Designing an antibody Fv against a bacterial NIPSNAP family protein

The target is a bacterial NIPSNAP family protein, or possibly one domain of it. Its site combines a helical face, where charged and nonpolar side chains mix, with neighboring strands and loops.

Target sequence: MIVEMREYTLHAGKVPEYLRLYEREGLAIQREILGCMVGYYATEVGPAVNQVVHLWAYDSFEDRLRRRAKLAEHPGWQAYVQKMRPMLAAQSNRLMRPAPFFEEELRP

Starting Fv: VH: QVQLVQSGAEVKKPGASVKVSCKASGYTFGEFIYNWVRQAPRQGLEWMGMIVFQFGYTRYAQKFKDRVTMTRDTSTSTVYMELSSLRSEDTAVYYCARSNLEKFPHTLDYWGQGTLVTVSS VL: DIVMTQTPLSLSVTPGQPASISCRSSESVVSSSGNNRLYWYLHKPGQPPQLLIYLASNRASGVPDRFSGSGSGTDFTLKISRVEAEDVGVYYCMQNLDFILTFGGGTKVEIK

Co-folded model of the target and the binder:
Amino acid sequence: MIVEMREYTLHAGKVPEYLRLYEREGLAIQREILGCMVGYYATEVGPAVNQVVHLWAYDSFEDRLRRRAKLAEHPGWQAYVQKMRPMLAAQSNRLMRPAPFFEEELRP
Amino acid sequence: QVQLVQSGAEVKKPGASVKVSCKASGYTFGEFIYNWVRQAPRQGLEWMGMIVFQFGYTRYAQKFKDRVTMTRDTSTSTVYMELSSLRSEDTAVYYCARSNLEKFPHTLDYWGQGTLVTVSS
Amino acid sequence: DIVMTQTPLSLSVTPGQPASISCRSSESVVSSSGNNRLYWYLHKPGQPPQLLIYLASNRASGVPDRFSGSGSGTDFTLKISRVEAEDVGVYYCMQNLDFILTFGGGTKVEIK
Repeated sequence: MIVEMREYTLHAGKVPEYLRLYEREGLAIQREILGCMVGYYATEVGPAVNQVVHLWAYDSFEDRLRRRAKLAEHPGWQAYVQKMRPMLAAQSNRLMRPAPFFEEELRP
Repeated sequence: QVQLVQSGAEVKKPGASVKVSCKASGYTFGEFIYNWVRQAPRQGLEWMGMIVFQFGYTRYAQKFKDRVTMTRDTSTSTVYMELSSLRSEDTAVYYCARSNLEKFPHTLDYWGQGTLVTVSS
Repeated sequence: DIVMTQTPLSLSVTPGQPASISCRSSESVVSSSGNNRLYWYLHKPGQPPQLLIYLASNRASGVPDRFSGSGSGTDFTLKISRVEAEDVGVYYCMQNLDFILTFGGGTKVEIK
């Protein structure tokens, strides 16, 4: 099992609009195709104030490649990305292993 | 504009190794997969393997898996392909090509100019 | 690995005449989303390969409409309605299912 942490930096003031657009047009699609949302957060207090962080679990790196390819092929996701991309100033991600005491909570 | 610029031509002896570089210029969002493809004289295009740039994850074609190593340097936006135990049959033009995992239809959007590697005694 | 078989191996064509190239895969190249992960490239001497057709039937940007792709599953065809001098080169079909790429053996197109 691997967990991907994705960090999006939005243009100043765009986080509320981004979250509304995501909830309306992207959330259901991404959740179904990627399968296991671990969490989805925005900065409340701290440096990175225009950032959202979201985490996804996959069975393997290959499972992640397949699911993300399927996501990119989805017409509704493509339409969402066209609207979302102008709000995005930067993105980064990392792949992690869940700690042993947490892994059982991520199993379906 | 995105450009893939490859290292220059190389002449090697049998049994040696070669390391070809491919540097990306221009900024774009996405998760990039770099593929290495070669063409020997009077032969077709042959896929050697791929590397996912962000994480260094690799898949190699069965023919090459014991001799090829692909690596990357995120600080210079550069990928590398190293082929060891060279034979005369490895004389070819080597291409890098990039796709974006997040962009349908996942085409090889950009190609390097090619690197001629000549293996001769 | 999925094996891609192209026919013919070469074509010698009078300018203005049609050409047709066949590509067959050893397994279906259809993704779980229903897309034919099949692409056509033109490789000219001294240049990198150029994308012509993506997902079996869609022309890439800037590709003339005399090029068309068709087929599904395991059987695919590239057609050139009127071959021009700039169309000379080697044509390859390629599949990228599961991000493992395999190319057909190529079809050399020449002008008489």

All structures and binding outcomes here are computed, not measured. HC and LC mark the binder's heavy and light chains, each numbered sequentially, and residues without a chain label are the target's. Each mutant is made from and compared with the template, the best design so far.

1. HC H106, in CDR-H3, rests against A69. Is the HC H106Y mutant predicted to be a stronger binder than the template, or a weaker one? Neither. Tyrosine hydrogen-bonds to the A69 backbone and reaches A72 and E73, but HC L101 and HC F104 lose contacts, perhaps canceling the gain.

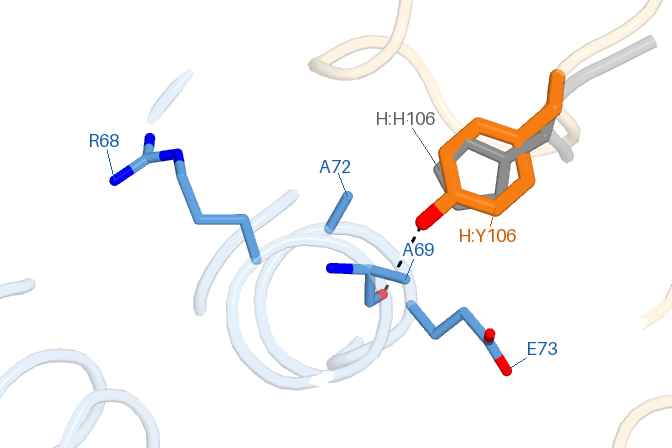
HC H106Y, with the old side chain gray, the new one orange, and target residues R68, A69, A72 and E73 blue. These views use one predicted model apiece and draw its polar contacts as dashes; the text follows the consensus of the predictions, so the two can differ.

2. HC L101 lies against L65, R68 and A69. Should HC L101Y bind less or more avidly? About equally, by prediction. Tyrosine hydrogen-bonds to R64 but leaves A69, and HC E102 loses its bond to Q91, which looks like an even trade.

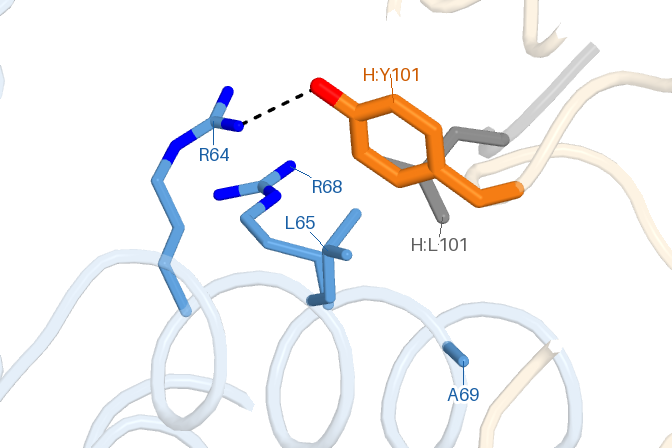
HC L101Y beside R64, L65, R68 and A69.

3. HC E31, in CDR-H1, forms a salt bridge with R64 but sits near the like-charged E4. Does HC E31D tend to improve or spoil modelled binding? It seems to do neither. The shorter aspartate keeps the bridge and avoids E4, suggesting that the repulsion costs little.

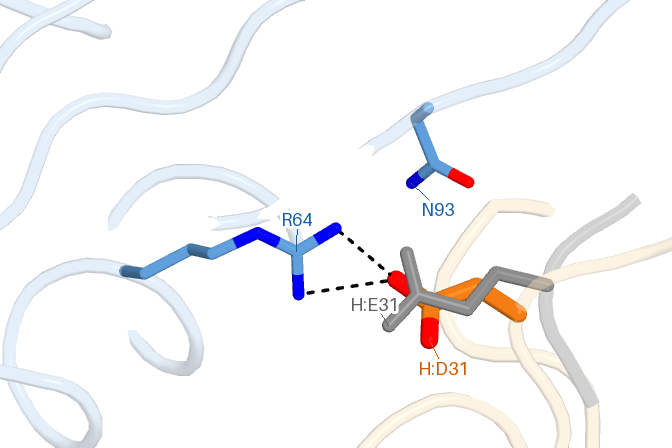
HC E31D with R64 and N93.

4. LC S33, in CDR-L1, touches and hydrogen-bonds to E73. What would you expect LC S33L to do to binding? Probably strengthen it, and this mutant becomes the template. Leucine lies across K70, E73 and H74. The broader packing apparently outweighs losing both the hydrogen bond and the salt bridge from LC R37 to E73.

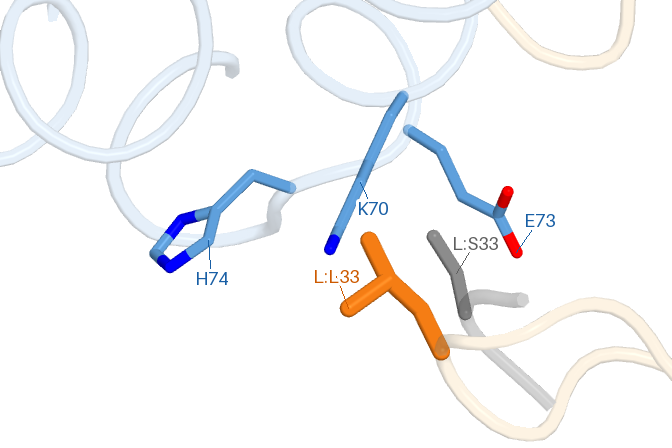
LC S33L with K70, E73 and H74.

5. HC V52, in CDR-H2, touches F61, while LC L33 covers K70, E73 and H74. Is HC V52I/LC L33H a stronger or weaker predicted binder? A weaker one. Both positions keep their partners, and histidine adds a hydrogen bond to the K70 backbone. These contacts do not explain the decline, and neither edit can be blamed alone.

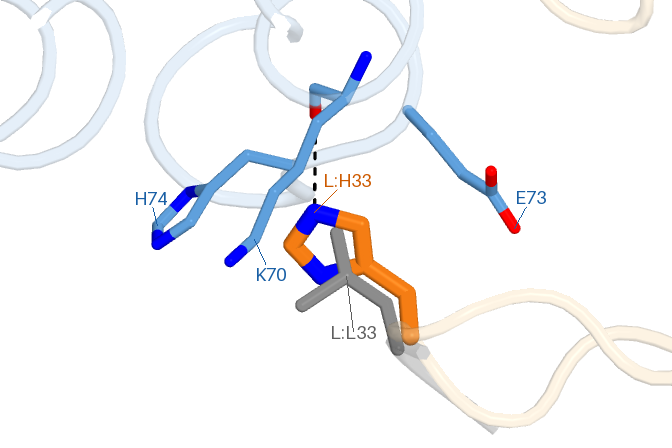
LC L33H with K70, E73 and H74.

6. HC T107, in CDR-H3, has no stable contact with the target. Is HC T107K computed to bind less or more avidly? About equally. Lysine finds no partner either, so its charge probably lies too far away to matter.

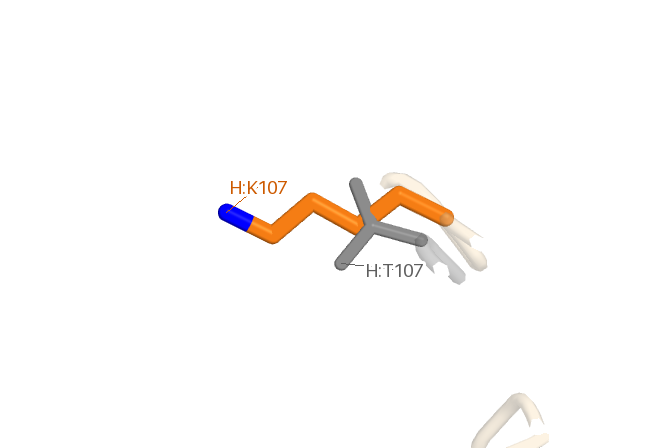
HC T107K, with no target residue near enough to draw.

7. HC F104, in CDR-H3, leans on A72 and E73. Does HC F104Y improve or spoil predicted binding? It tends to spoil it. Tyrosine keeps both partners and adds Q78, so the contacts offer no clear cause. Its hydroxyl may be partly buried without a compensating hydrogen bond.

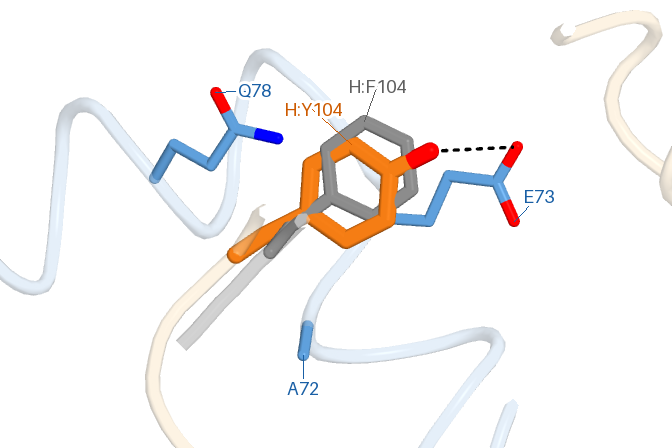
HC F104Y beside A72, E73 and Q78.

8. In the template, HC R59 of CDR-H2 forms a salt bridge with E62. What should HC R59N do to computed binding strength, if anything? Probably nothing. Asparagine loses touch with the target, suggesting that the bridge is worth little, as is common for ion pairs exposed to water.

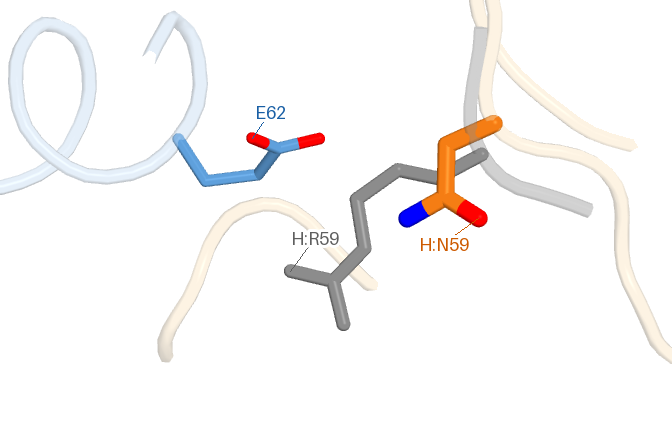
HC R59N with E62.

9. HC V52 sits against F61. Is HC V52Q modelled as a stronger binder or a weaker one? Neither. Glutamine makes no lasting contact, and HC F55 also leaves F61. LC R37 regains its bridge to E73, which may compensate.

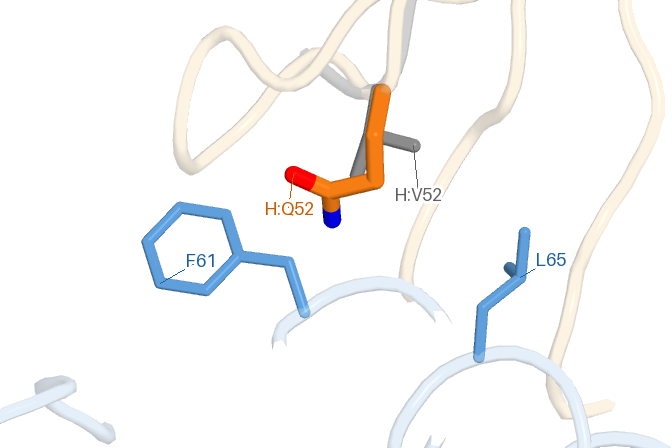
HC V52Q near F61 and L65.

10. HC E31 pairs with R64 near E4, and HC Y57 of CDR-H2 touches F61. Should HC E31A/Y57N bind less or more avidly? Less avidly, by prediction. Asparagine still meets F61, but alanine cannot form the salt bridge. Losing the charge, the aromatic ring or both could be responsible.

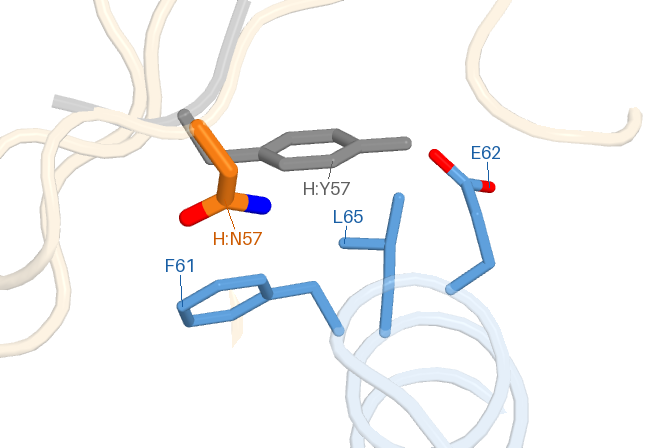
HC Y57N with F61, E62 and L65.

11. HC F104 contacts A72 and E73, while LC S32 only grazes K70. Does HC F104L/LC S32R improve or spoil modelled binding? It spoils it badly. Leucine retains only E73, arginine has no stable partner, and HC E102 loses its bridge to R68. A less snug CDR-H3 may contribute, though this mutant cannot separate the edits.

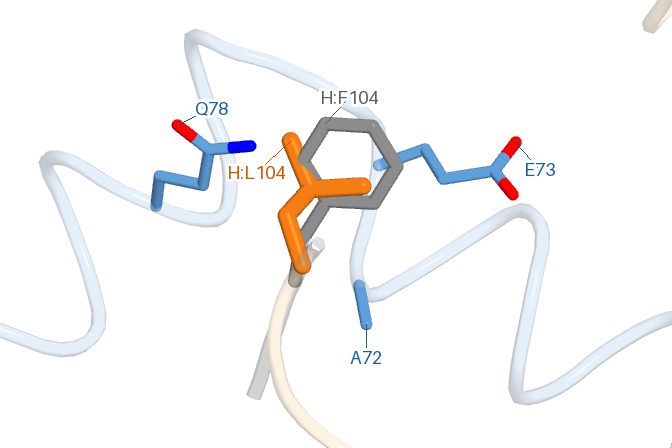
HC F104L with A72, E73 and Q78.

12. LC S32 brushes K70, and LC F99 of CDR-L3 covers L65 and A69. What would you expect LC S32G/F99E to do to binding? Probably weaken it greatly. Neither new residue holds a contact. Glutamate plausibly suits this nonpolar patch poorly, and glycine may loosen CDR-L1, but their shares are unknown.

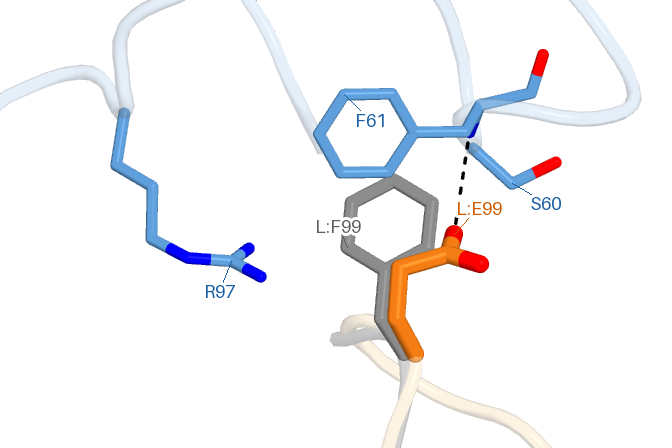
LC F99E, with the old binder laid onto the new pose and S60, F61 and R97 drawn.

13. HC F55, in CDR-H2, nestles against F61, R94 and L95. Is HC F55V a stronger or weaker predicted binder? Neither. Valine keeps only L95, while the bridge from LC R37 to E73 returns. The ring seems less important than its contacts suggest.

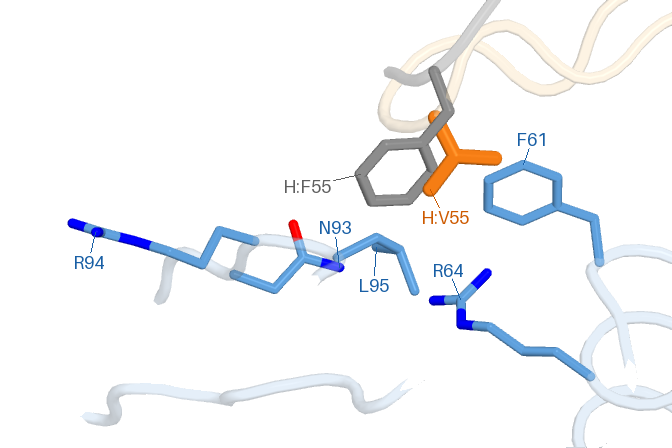
HC F55V among F61, R64, N93, R94 and L95.

14. LC L33 spans K70, E73 and H74. Is LC L33F computed to bind less or more avidly? About equally, so leucine stays. Phenylalanine keeps those partners and extends to P75, but leucine apparently already supplies the useful packing.

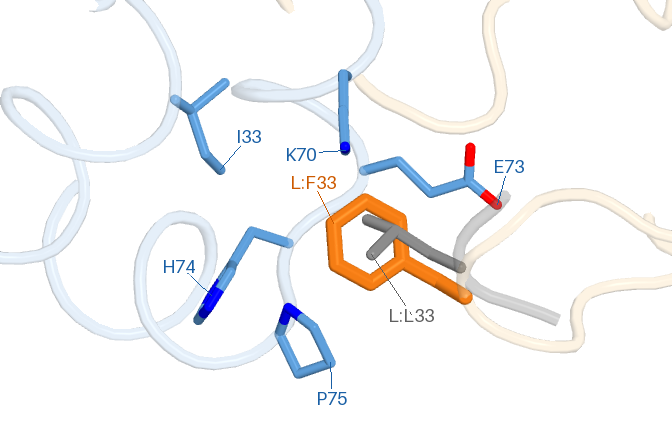
LC L33F with target residues I33, K70, E73, H74 and P75.

15. LC S32 lies just within reach of K70. Does LC S32R alone improve or spoil predicted binding? It tends to spoil it. Arginine settles on no partner and may be repelled by K70. The decline is smaller than in mutant 11, implying that HC F104L adds harm there.

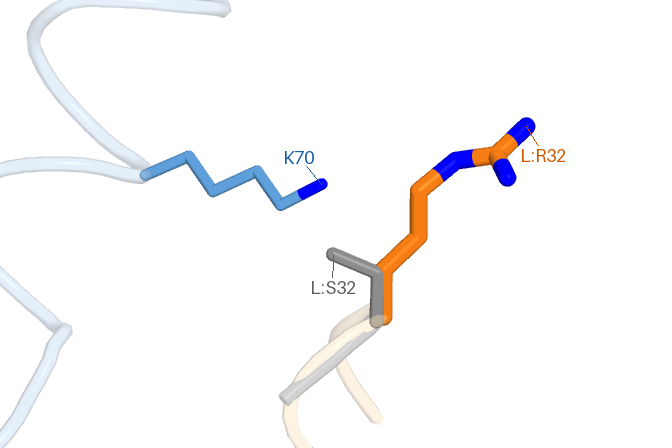
LC S32R near K70.

16. HC E102, in CDR-H3, forms salt bridges with R6 and R68 and a hydrogen bond with Q91. What would you expect HC E102D to do to binding? Probably strengthen it, and this mutant becomes the template. Aspartate keeps only R68, while LC R37 regains E73. The contacts alone hardly explain the gain, though a shorter acid may give up less flexibility on pairing.

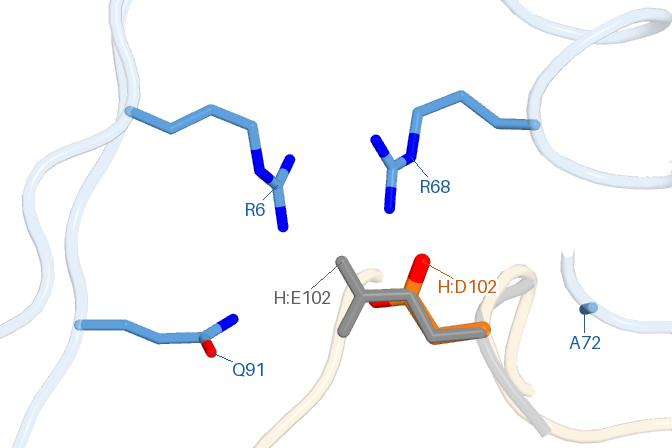
HC E102D with R6, R68, A72 and Q91.

17. HC F32, in CDR-H1, has no lasting target contact, and LC R37, in CDR-L1, bridges to E73. Is HC F32L/LC R37F modelled as a stronger binder or a weaker one? A stronger one, and both edits are kept. Leucine stays off the target, phenylalanine rests against E73, and R66 gains a salt bridge with LC D98 and contact with LC F99, though it also nears the like-charged HC R59. Either edit might help the loops settle this way.

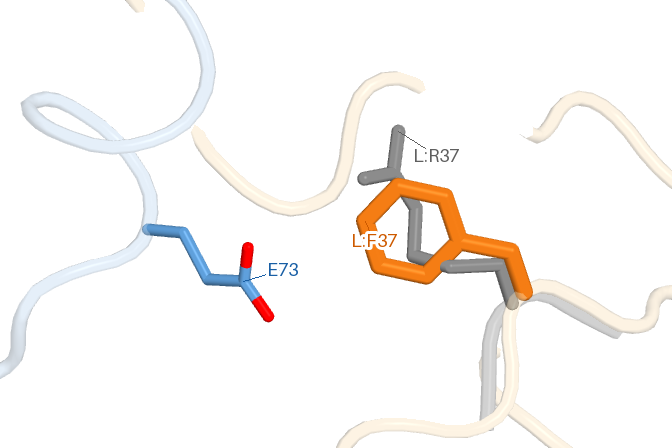
LC R37F with E73.

The best design carries HC F32L/E102D and LC S33L/R37F. It is predicted to bind far better than the starting Fv, with a confidently modelled interface.

Final Fv: VH: QVQLVQSGAEVKKPGASVKVSCKASGYTFGELIYNWVRQAPRQGLEWMGMIVFQFGYTRYAQKFKDRVTMTRDTSTSTVYMELSSLRSEDTAVYYCARSNLDKFPHTLDYWGQGTLVTVSS VL: DIVMTQTPLSLSVTPGQPASISCRSSESVVSSLGNNFLYWYLHKPGQPPQLLIYLASNRASGVPDRFSGSGSGTDFTLKISRVEAEDVGVYYCMQNLDFILTFGGGTKVEIK

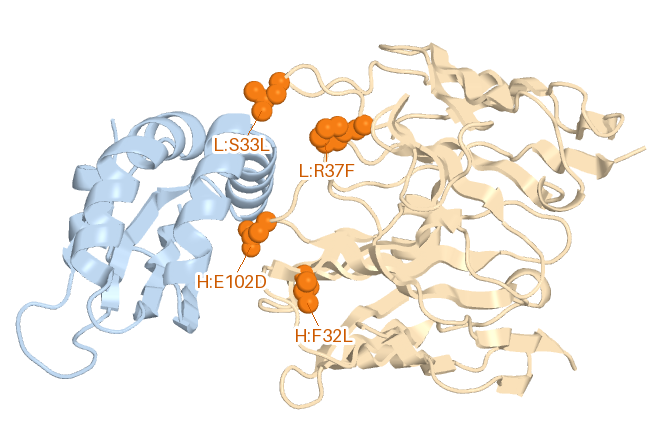
The final complex, with the target pale blue, the binder pale orange and side chains that differ from the start as orange spheres.

The predictions favor nonpolar packing around K70, E73 and H74, from leucine or phenylalanine at LC 33, while LC S31 and LC N35 hydrogen-bond to E73. Phenylalanine at LC 37 also fits, though it is tested only alongside HC F32L. In CDR-H3 they favor aspartate at HC 102, facing R68, and phenylalanine at HC 104, over A72 and E73. Paired edits suggest, less firmly, keeping LC F99 on L65 and A69, an acid at HC 31 for R64, and HC Y57 on F61.

They disfavor arginine at LC 32, tyrosine and probably leucine at HC 104, and the combinations HC V52I/LC L33H, HC E31A/Y57N and especially LC S32G/F99E. Extra contacts alone are a poor guide: tyrosine at HC 106 brings no predicted gain, whereas every retained mutant gives up a salt bridge.